Fitting a nanobody to a helix and a strand

The site on this target poses a mixed chemical problem: oily side chains lie among charged ones, on helices and an adjoining strand, and a binder must cover the former without stranding the latter. The target is an ATPase/histidine kinase/DNA gyrase B/HSP90 domain protein from Candidatus Giovannonibacteria, possibly just one domain of it. All structures here are computer models, and effects on binding are predicted from them, not measured.

Target: MKKILIIDDDRDFSRLLIGLLSKKYKIFAAYDGEEGLLKTNEIKPDLIILDLKMPKMNGIEFLKKIQTGNQTGELPIPILIVSNLDDTEKISEGIALGVRGYIIKSEENFLTIEQDIDRILL

Starting nanobody: QVQLQESGGGLVQAGGSLRLSCAASAANISKYLFGWYRQAPGKERAAAAAASPSGKSTAADSVKGRFTISRDNAKNTVYLQMNSLKPEDTAVYYCAAGDPRRPGPVYWGQGTQVTVSS

Predicted complex (target, then binder):
Amino acid sequence: MKKILIIDDDRDFSRLLIGLLSKKYKIFAAYDGEEGLLKTNEIKPDLIILDLKMPKMNGIEFLKKIQTGNQTGELPIPILIVSNLDDTEKISEGIALGVRGYIIKSEENFLTIEQDIDRILL
Amino acid sequence: QVQLQESGGGLVQAGGSLRLSCAASAANISKYLFGWYRQAPGKERAAAAAASPSGKSTAADSVKGRFTISRDNAKNTVYLQMNSLKPEDTAVYYCAAGDPRRPGPVYWGQGTQVTVSS
Repeated sequence: MKKILIIDDDRDFSRLLIGLLSKKYKIFAAYDGEEGLLKTNEIKPDLIILDLKMPKMNGIEFLKKIQTGNQTGELPIPILIVSNLDDTEKISEGIALGVRGYIIKSEENFLTIEQDIDRILL
Repeated sequence: QVQLQESGGGLVQAGGSLRLSCAASAANISKYLFGWYRQAPGKERAAAAAASPSGKSTAADSVKGRFTISRDNAKNTVYLQMNSLKPEDTAVYYCAAGDPRRPGPVYWGQGTQVTVSS
């Protein structure tokens, strides 16, 4: 079973994703970027779902720390950004750091989030 | 239904410059996120630069200071200016686009080859 790590300080959002995805995937959660780094090394997930706005270590800082060597935007694990609509500048920054894609937090996108994740993992 | 076509690739000596173009059709590009990606032989496709709808841009660390993404909304075209080229920059370059309100990017060009000789 493929492993997903959710890194998002919104505990209700993480709980909702776990409820939607746990039938197909093994889901782990972290609630800030520092916890996210520790769990990435411990779990070795197949996908990271990453919020960009978090306390302590934000998502862009997380991306910079997890990036290995001087590779041209390649990350060691597929990363999917999760953000609200007014973060398009940070989304473009994440793309340049090598993320696989992004999801804008909205009711419409939430209905299809499993399909988006399946396209990455399967 | 955005269609993207890259051009401007070719053979260039190390230290040289190239400007890639990505012509968009079927939709106005002013509201989209754009990225330039590259795929070297035997490697996975990786982002080189990205730009927001407002025009703020970011380059990957490996090309920072050398590559600049820009757009010309009147021509519905996005550019990648590549300066101080190195043999390591040899790759097929792709432009990609996505609507910032939906998961993306979803639209990709066919790619243009850039070869940097030493």

Numbering runs sequentially along each chain, not by an antibody scheme. Every change is made in the binder, starting from the running best, which at first is this nanobody.

1. Q: Binder A50 in CDR2 rests on target S92 and I95, and the backbone of R101 in CDR3 hydrogen-bonds to target N109. After A50M and R101S, is the binder predicted to attach better? A: No, less well. The mutant has no reliable modelled pose, and neither change can be singled out as the cause.

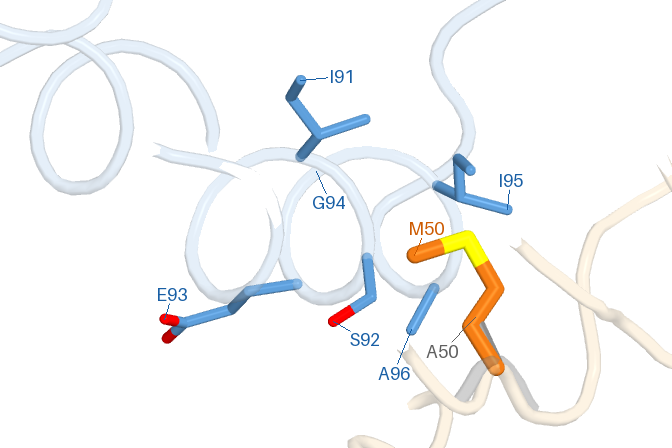
A50M laid onto the earlier pose near target S92 and I95, with the old side chain gray, the new one orange and target residues blue. Only one of the repeated predictions is pictured each time, with dashes for its possible hydrogen bonds; the text goes by what most predictions agree on, which may be fewer bonds.

2. Q: Does R101K, at the binder residue whose backbone bonds to target N109, sacrifice binding strength? A: No, predicted strength improves, and this becomes the running best. Lysine keeps that bond and packs on target L85, while binder G98 gains a backbone bond to target Y102. The slimmer side chain may let the loop settle better.

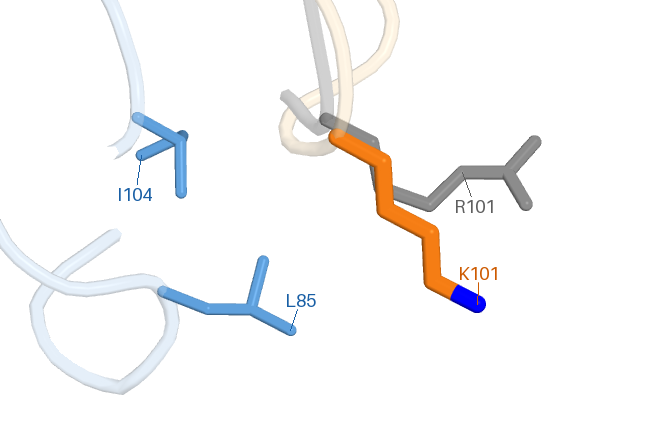
R101K with target L85 and I104.

3. Q: Binder T58 in CDR2 touches E93 and A96 on a target helix. Is the binder worse after T58F than the running best? A: No, it is predicted to bind far better, and the change is kept. The ring lies against target E89, S92 and E93, and binder S52 gains a backbone bond to S92. A broad face probably covers the helix better than threonine can.

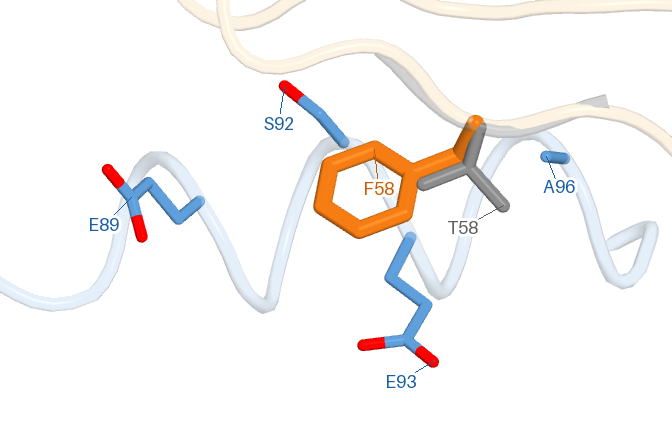
T58F with target E89, S92, E93 and A96.

4. Q: Binder G98 in CDR3 only grazes target Y102. Does G98H leave the target bound more firmly? A: No, less firmly in the model. Histidine packs on Y102, but binder P105 loses that tyrosine and binder P103 loses target N109. The ring seems to displace its neighbours.

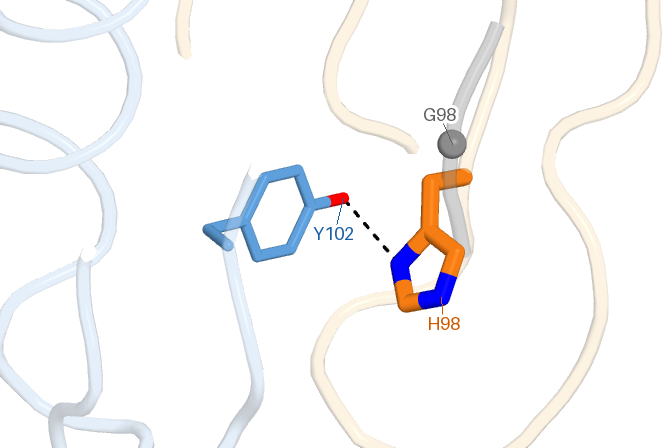
G98H with target Y102.

5. Q: Binder P100 in CDR3 leans on target T88. Is P100G likely to strengthen binding? A: Yes, that is the prediction, and the change is carried forward. The glycine backbone hydrogen-bonds to target Y102, N109 and the backbone of I104, while binder K56 forms a salt bridge with target E89. Glycine supplies the amide hydrogen that proline lacks, and its flexibility probably lets the loop meet the strand.

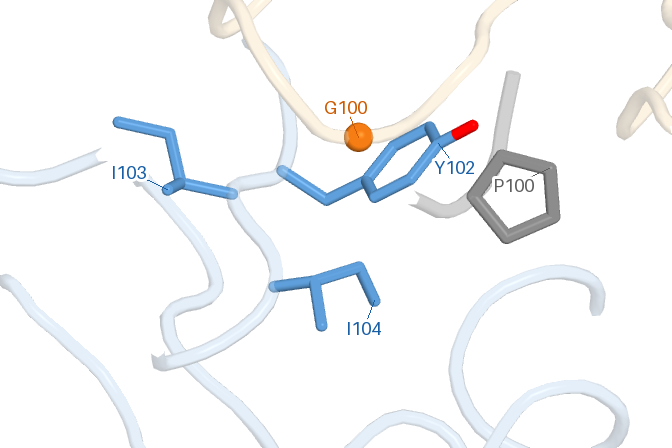
P100G with target Y102, I103 and I104, the old binder laid onto the new pose.

6. Q: Binder G104 in CDR3 sits just within reach of target G101. After G104I, does the binder attach better? A: No, predicted attachment is far poorer. Isoleucine only brushes target R100, G101 and R119, and binder G100 loses its backbone pairing with target I104. A branched residue may prevent the loop from taking the shape it needs.

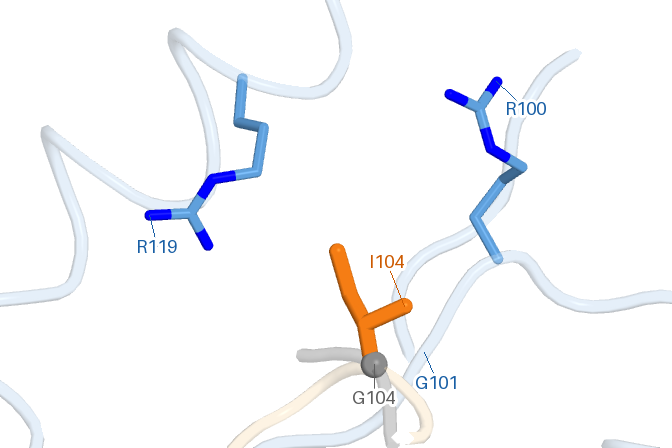
G104I with target R100, G101 and R119.

7. Q: Binder L33 in CDR1 packs on target I91 and Y102, while V106 in CDR3 has no lasting target contact. Do L33I and V106A together sacrifice strength? A: No, computed strength improves, and both join the running best. I33 lies on target T88, I91 and S92, and A106 stays clear of the target. A better fit to the helix is plausible, but neither change is tested alone.

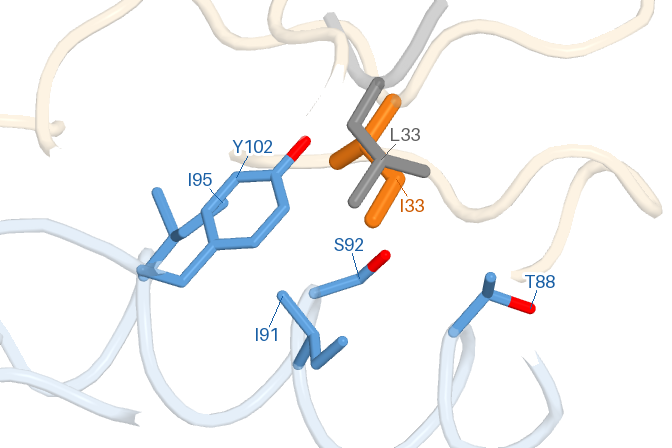
L33I with target T88, I91, S92, I95 and Y102.

8. Q: Binder P103 in CDR3 nestles against target L80, I103, D116 and I120 and pairs with the backbone of Y102. Is the binder worse after P103A? A: No, it is predicted to bind about the same, so proline stays. Alanine keeps only I103 and D116, but its backbone bonds to D116, and binder R102 reaches target T112 and Q115. These gains may offset the losses.

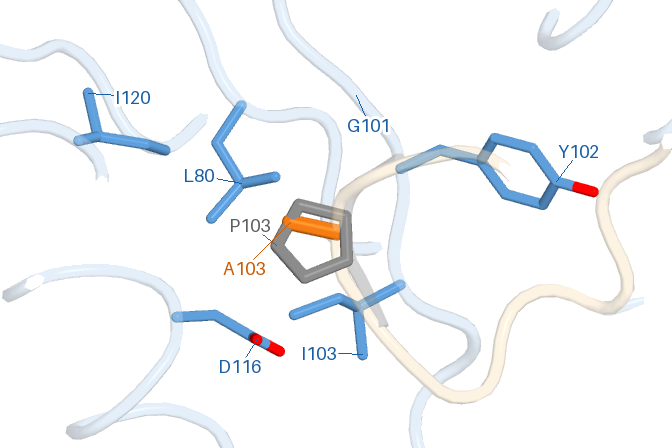
P103A with target L80, Y102, I103, D116 and I120.

9. Q: Binder F58 covers target E89, S92 and E93. Does F58P leave the target held more firmly? A: No, far less firmly by prediction. Proline touches target S92, E93 and A96, and binder S52 loses its bond to S92. Proline offers less surface and may also distort the binder's own strand.

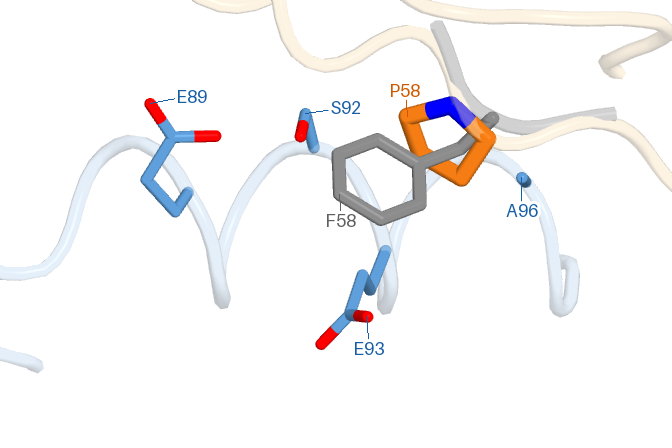
F58P with target E89, S92, E93 and A96.

10. Q: Binder A50 sits against target S92 and I95. Is A50N likely to strengthen binding? A: No, it is expected to weaken it. Asparagine adds hydrogen bonds to S92, but binder I33 comes away from target T88 and S92. The amide may be too bulky and polar for this snug spot.

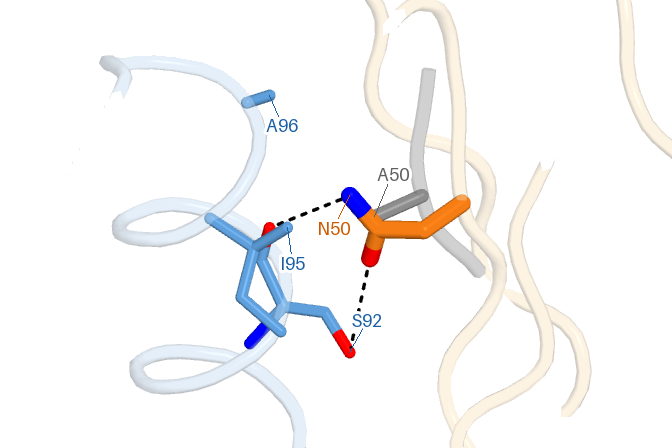
A50N with target S92, I95 and A96.

11. Q: After A50T, at the same position facing target S92 and I95, does the binder attach better? A: No, about as before in the model, so alanine remains. Threonine keeps the packing and bonds to the backbone of S92. It seems small enough to fit, though the bond may only repay the cost of shedding water.

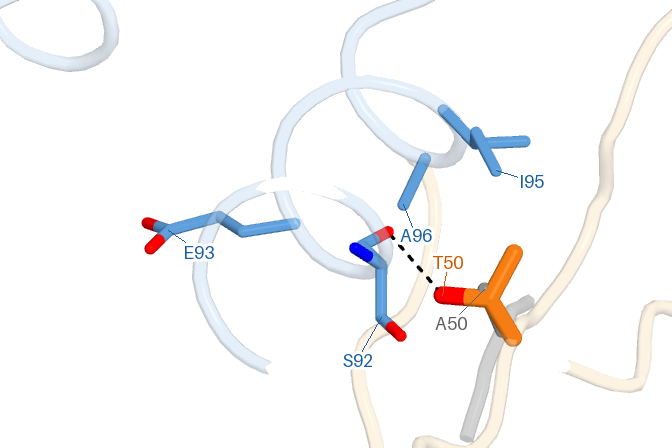
A50T with target S92, E93, I95 and A96.

12. Q: Binder S52 in CDR2 hydrogen-bonds through its backbone to target S92. Does S52Y sacrifice strength? A: Yes, a great deal of predicted strength. The bond disappears and tyrosine hardly meets S92. There is probably no room for a ring so close to the helix.

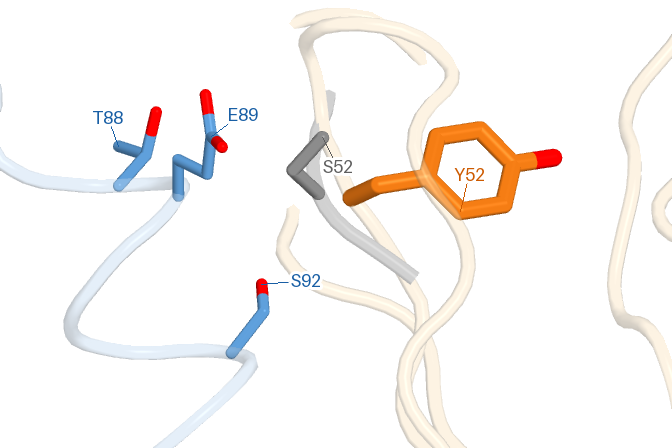
S52Y with target T88, E89 and S92.

13. Q: Binder I33 touches target T88, I91 and S92, and F58 touches target E89, S92 and E93. Is the binder worse after I33L and F58T? A: Yes, it is predicted to bind worse. L33 trades T88 for target I95 and Y102, while T58 retreats to target E93 and A96. Losing the ring likely matters, given mutant 3, though leucine's share is unknown.

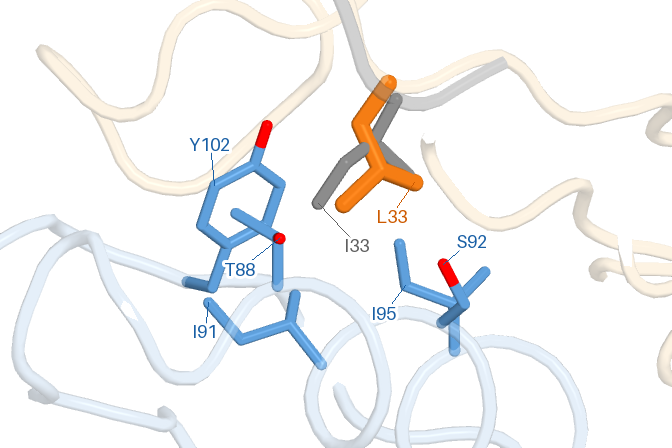
I33L with target T88, I91, S92, I95 and Y102.

14. Q: Binder P53 in CDR2 rests on target T88. Does P53H leave the target bound more firmly? A: No, just as firmly in the model, and proline is retained. Histidine also rests on T88, and nearby contacts are both gained and lost. This position seems to have room to spare.

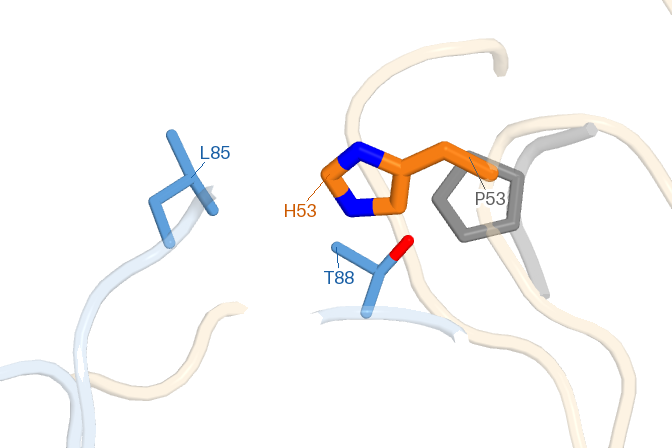
P53H with target L85 and T88.

15. Q: Is P103L, replacing the binder proline that touches target L80, Y102, I103, D116 and I120, likely to strengthen binding? A: No, the model suggests it weakens it. Leucine meets target G101, D116 and I120, but the backbone bonds from binder positions 98, 100 and 103 to target Y102 go. Since alanine is tolerated, excess bulk is the likely trouble.

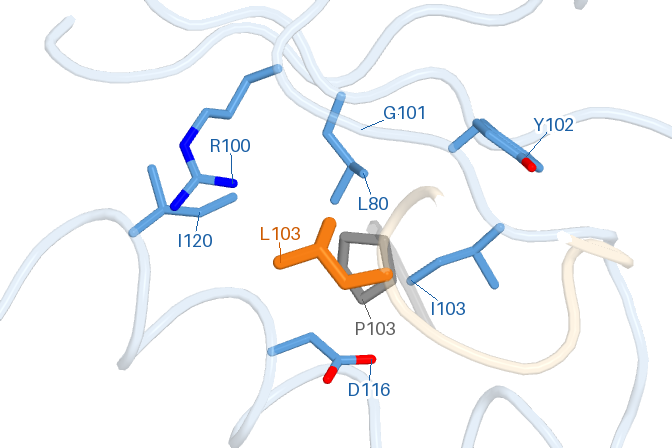
P103L with target L80, G101, Y102, I103, D116 and I120.

16. Q: Binder R102 in CDR3 forms a salt bridge with target D116, close to the like-charged target R119. After R102L, does the binder attach better? A: No, it is predicted to attach far less well. Leucine packs and backbone-pairs with target Y102, while binder P103 loses target L80, Y102 and I103. The salt bridge may be what holds the loop in register.

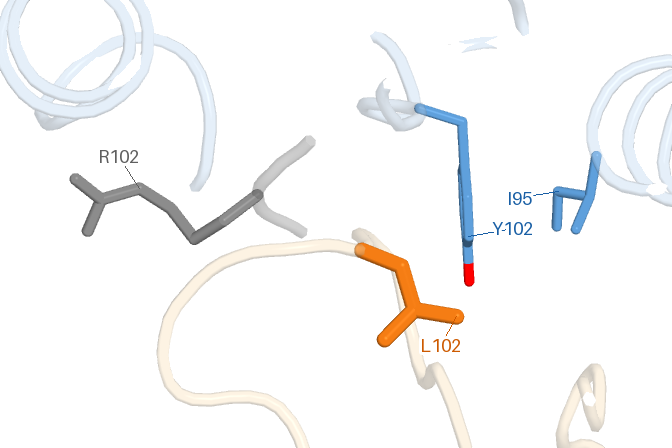
R102L with target I95 and Y102, the old binder laid onto the new pose.

17. Q: The backbone of binder G100 bonds to target Y102, I104 and N109. Does G100I sacrifice strength? A: Yes, predicted strength falls. Isoleucine packs on target D86, T88, I91 and I104, but those bonds vanish and binder P103 leaves target L80. The added packing apparently cannot replace them.

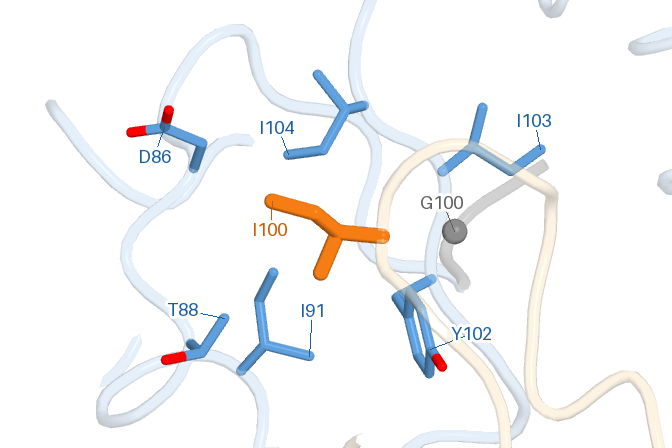
G100I with target D86, T88, I91, Y102 and I104.

18. Q: With G100A at that same backbone contact to target Y102, I104 and N109, is the binder worse than the running best? A: Yes, by prediction. Alanine only skims target L85 and I104, and the bonds are again lost. As proline and isoleucine also trail glycine, even a methyl group seems to obstruct this approach.

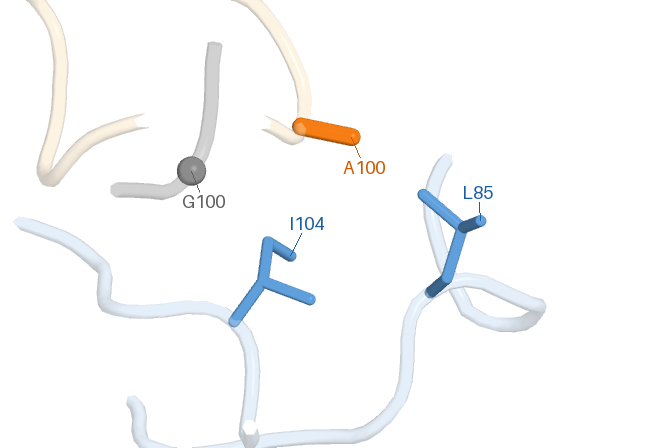
G100A with target L85 and I104, the old binder laid onto the new pose.

The best design overall is mutant 7, carrying L33I, T58F, P100G, R101K and V106A. It is predicted to bind far better than the start, with a confidently modelled interface.

Final design: QVQLQESGGGLVQAGGSLRLSCAASAANISKYIFGWYRQAPGKERAAAAAASPSGKSFAADSVKGRFTISRDNAKNTVYLQMNSLKPEDTAVYYCAAGDGKRPGPAYWGQGTQVTVSS

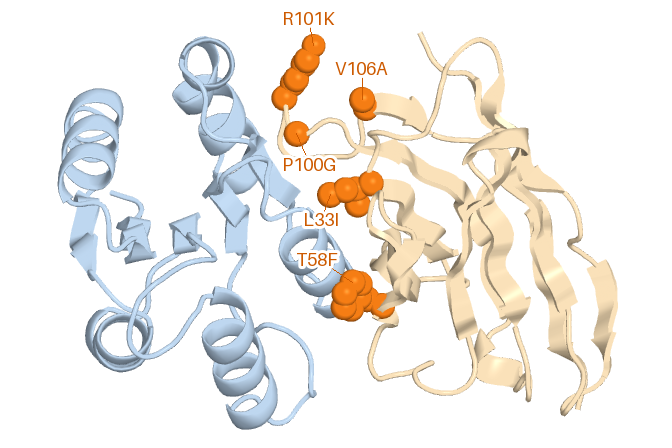
The whole final complex, with the target pale blue, the binder pale orange and side chains that differ from the start as orange spheres.

Along the target helix from T88 to A96, the predictions favor a broad aromatic face at binder 58, small residues at 50 and 52, and an aliphatic residue at 33, where isoleucine is supported only alongside V106A. Binder K56 pairs with target E89, and position 53 accepts proline or histidine.

At the target strand from Y102 to I104, they favor a CDR3 that comes close enough to bond through its backbone: glycine at binder 98, 100 and 104, lysine over arginine at 101, arginine at 102 to meet target D116, and compact proline or alanine at 103. They disfavor added bulk at these glycines or at 103, leucine at 102, proline at 58, asparagine at 50 and tyrosine at 52. A new contact is best avoided when it costs the backbone bonds or packing already in place.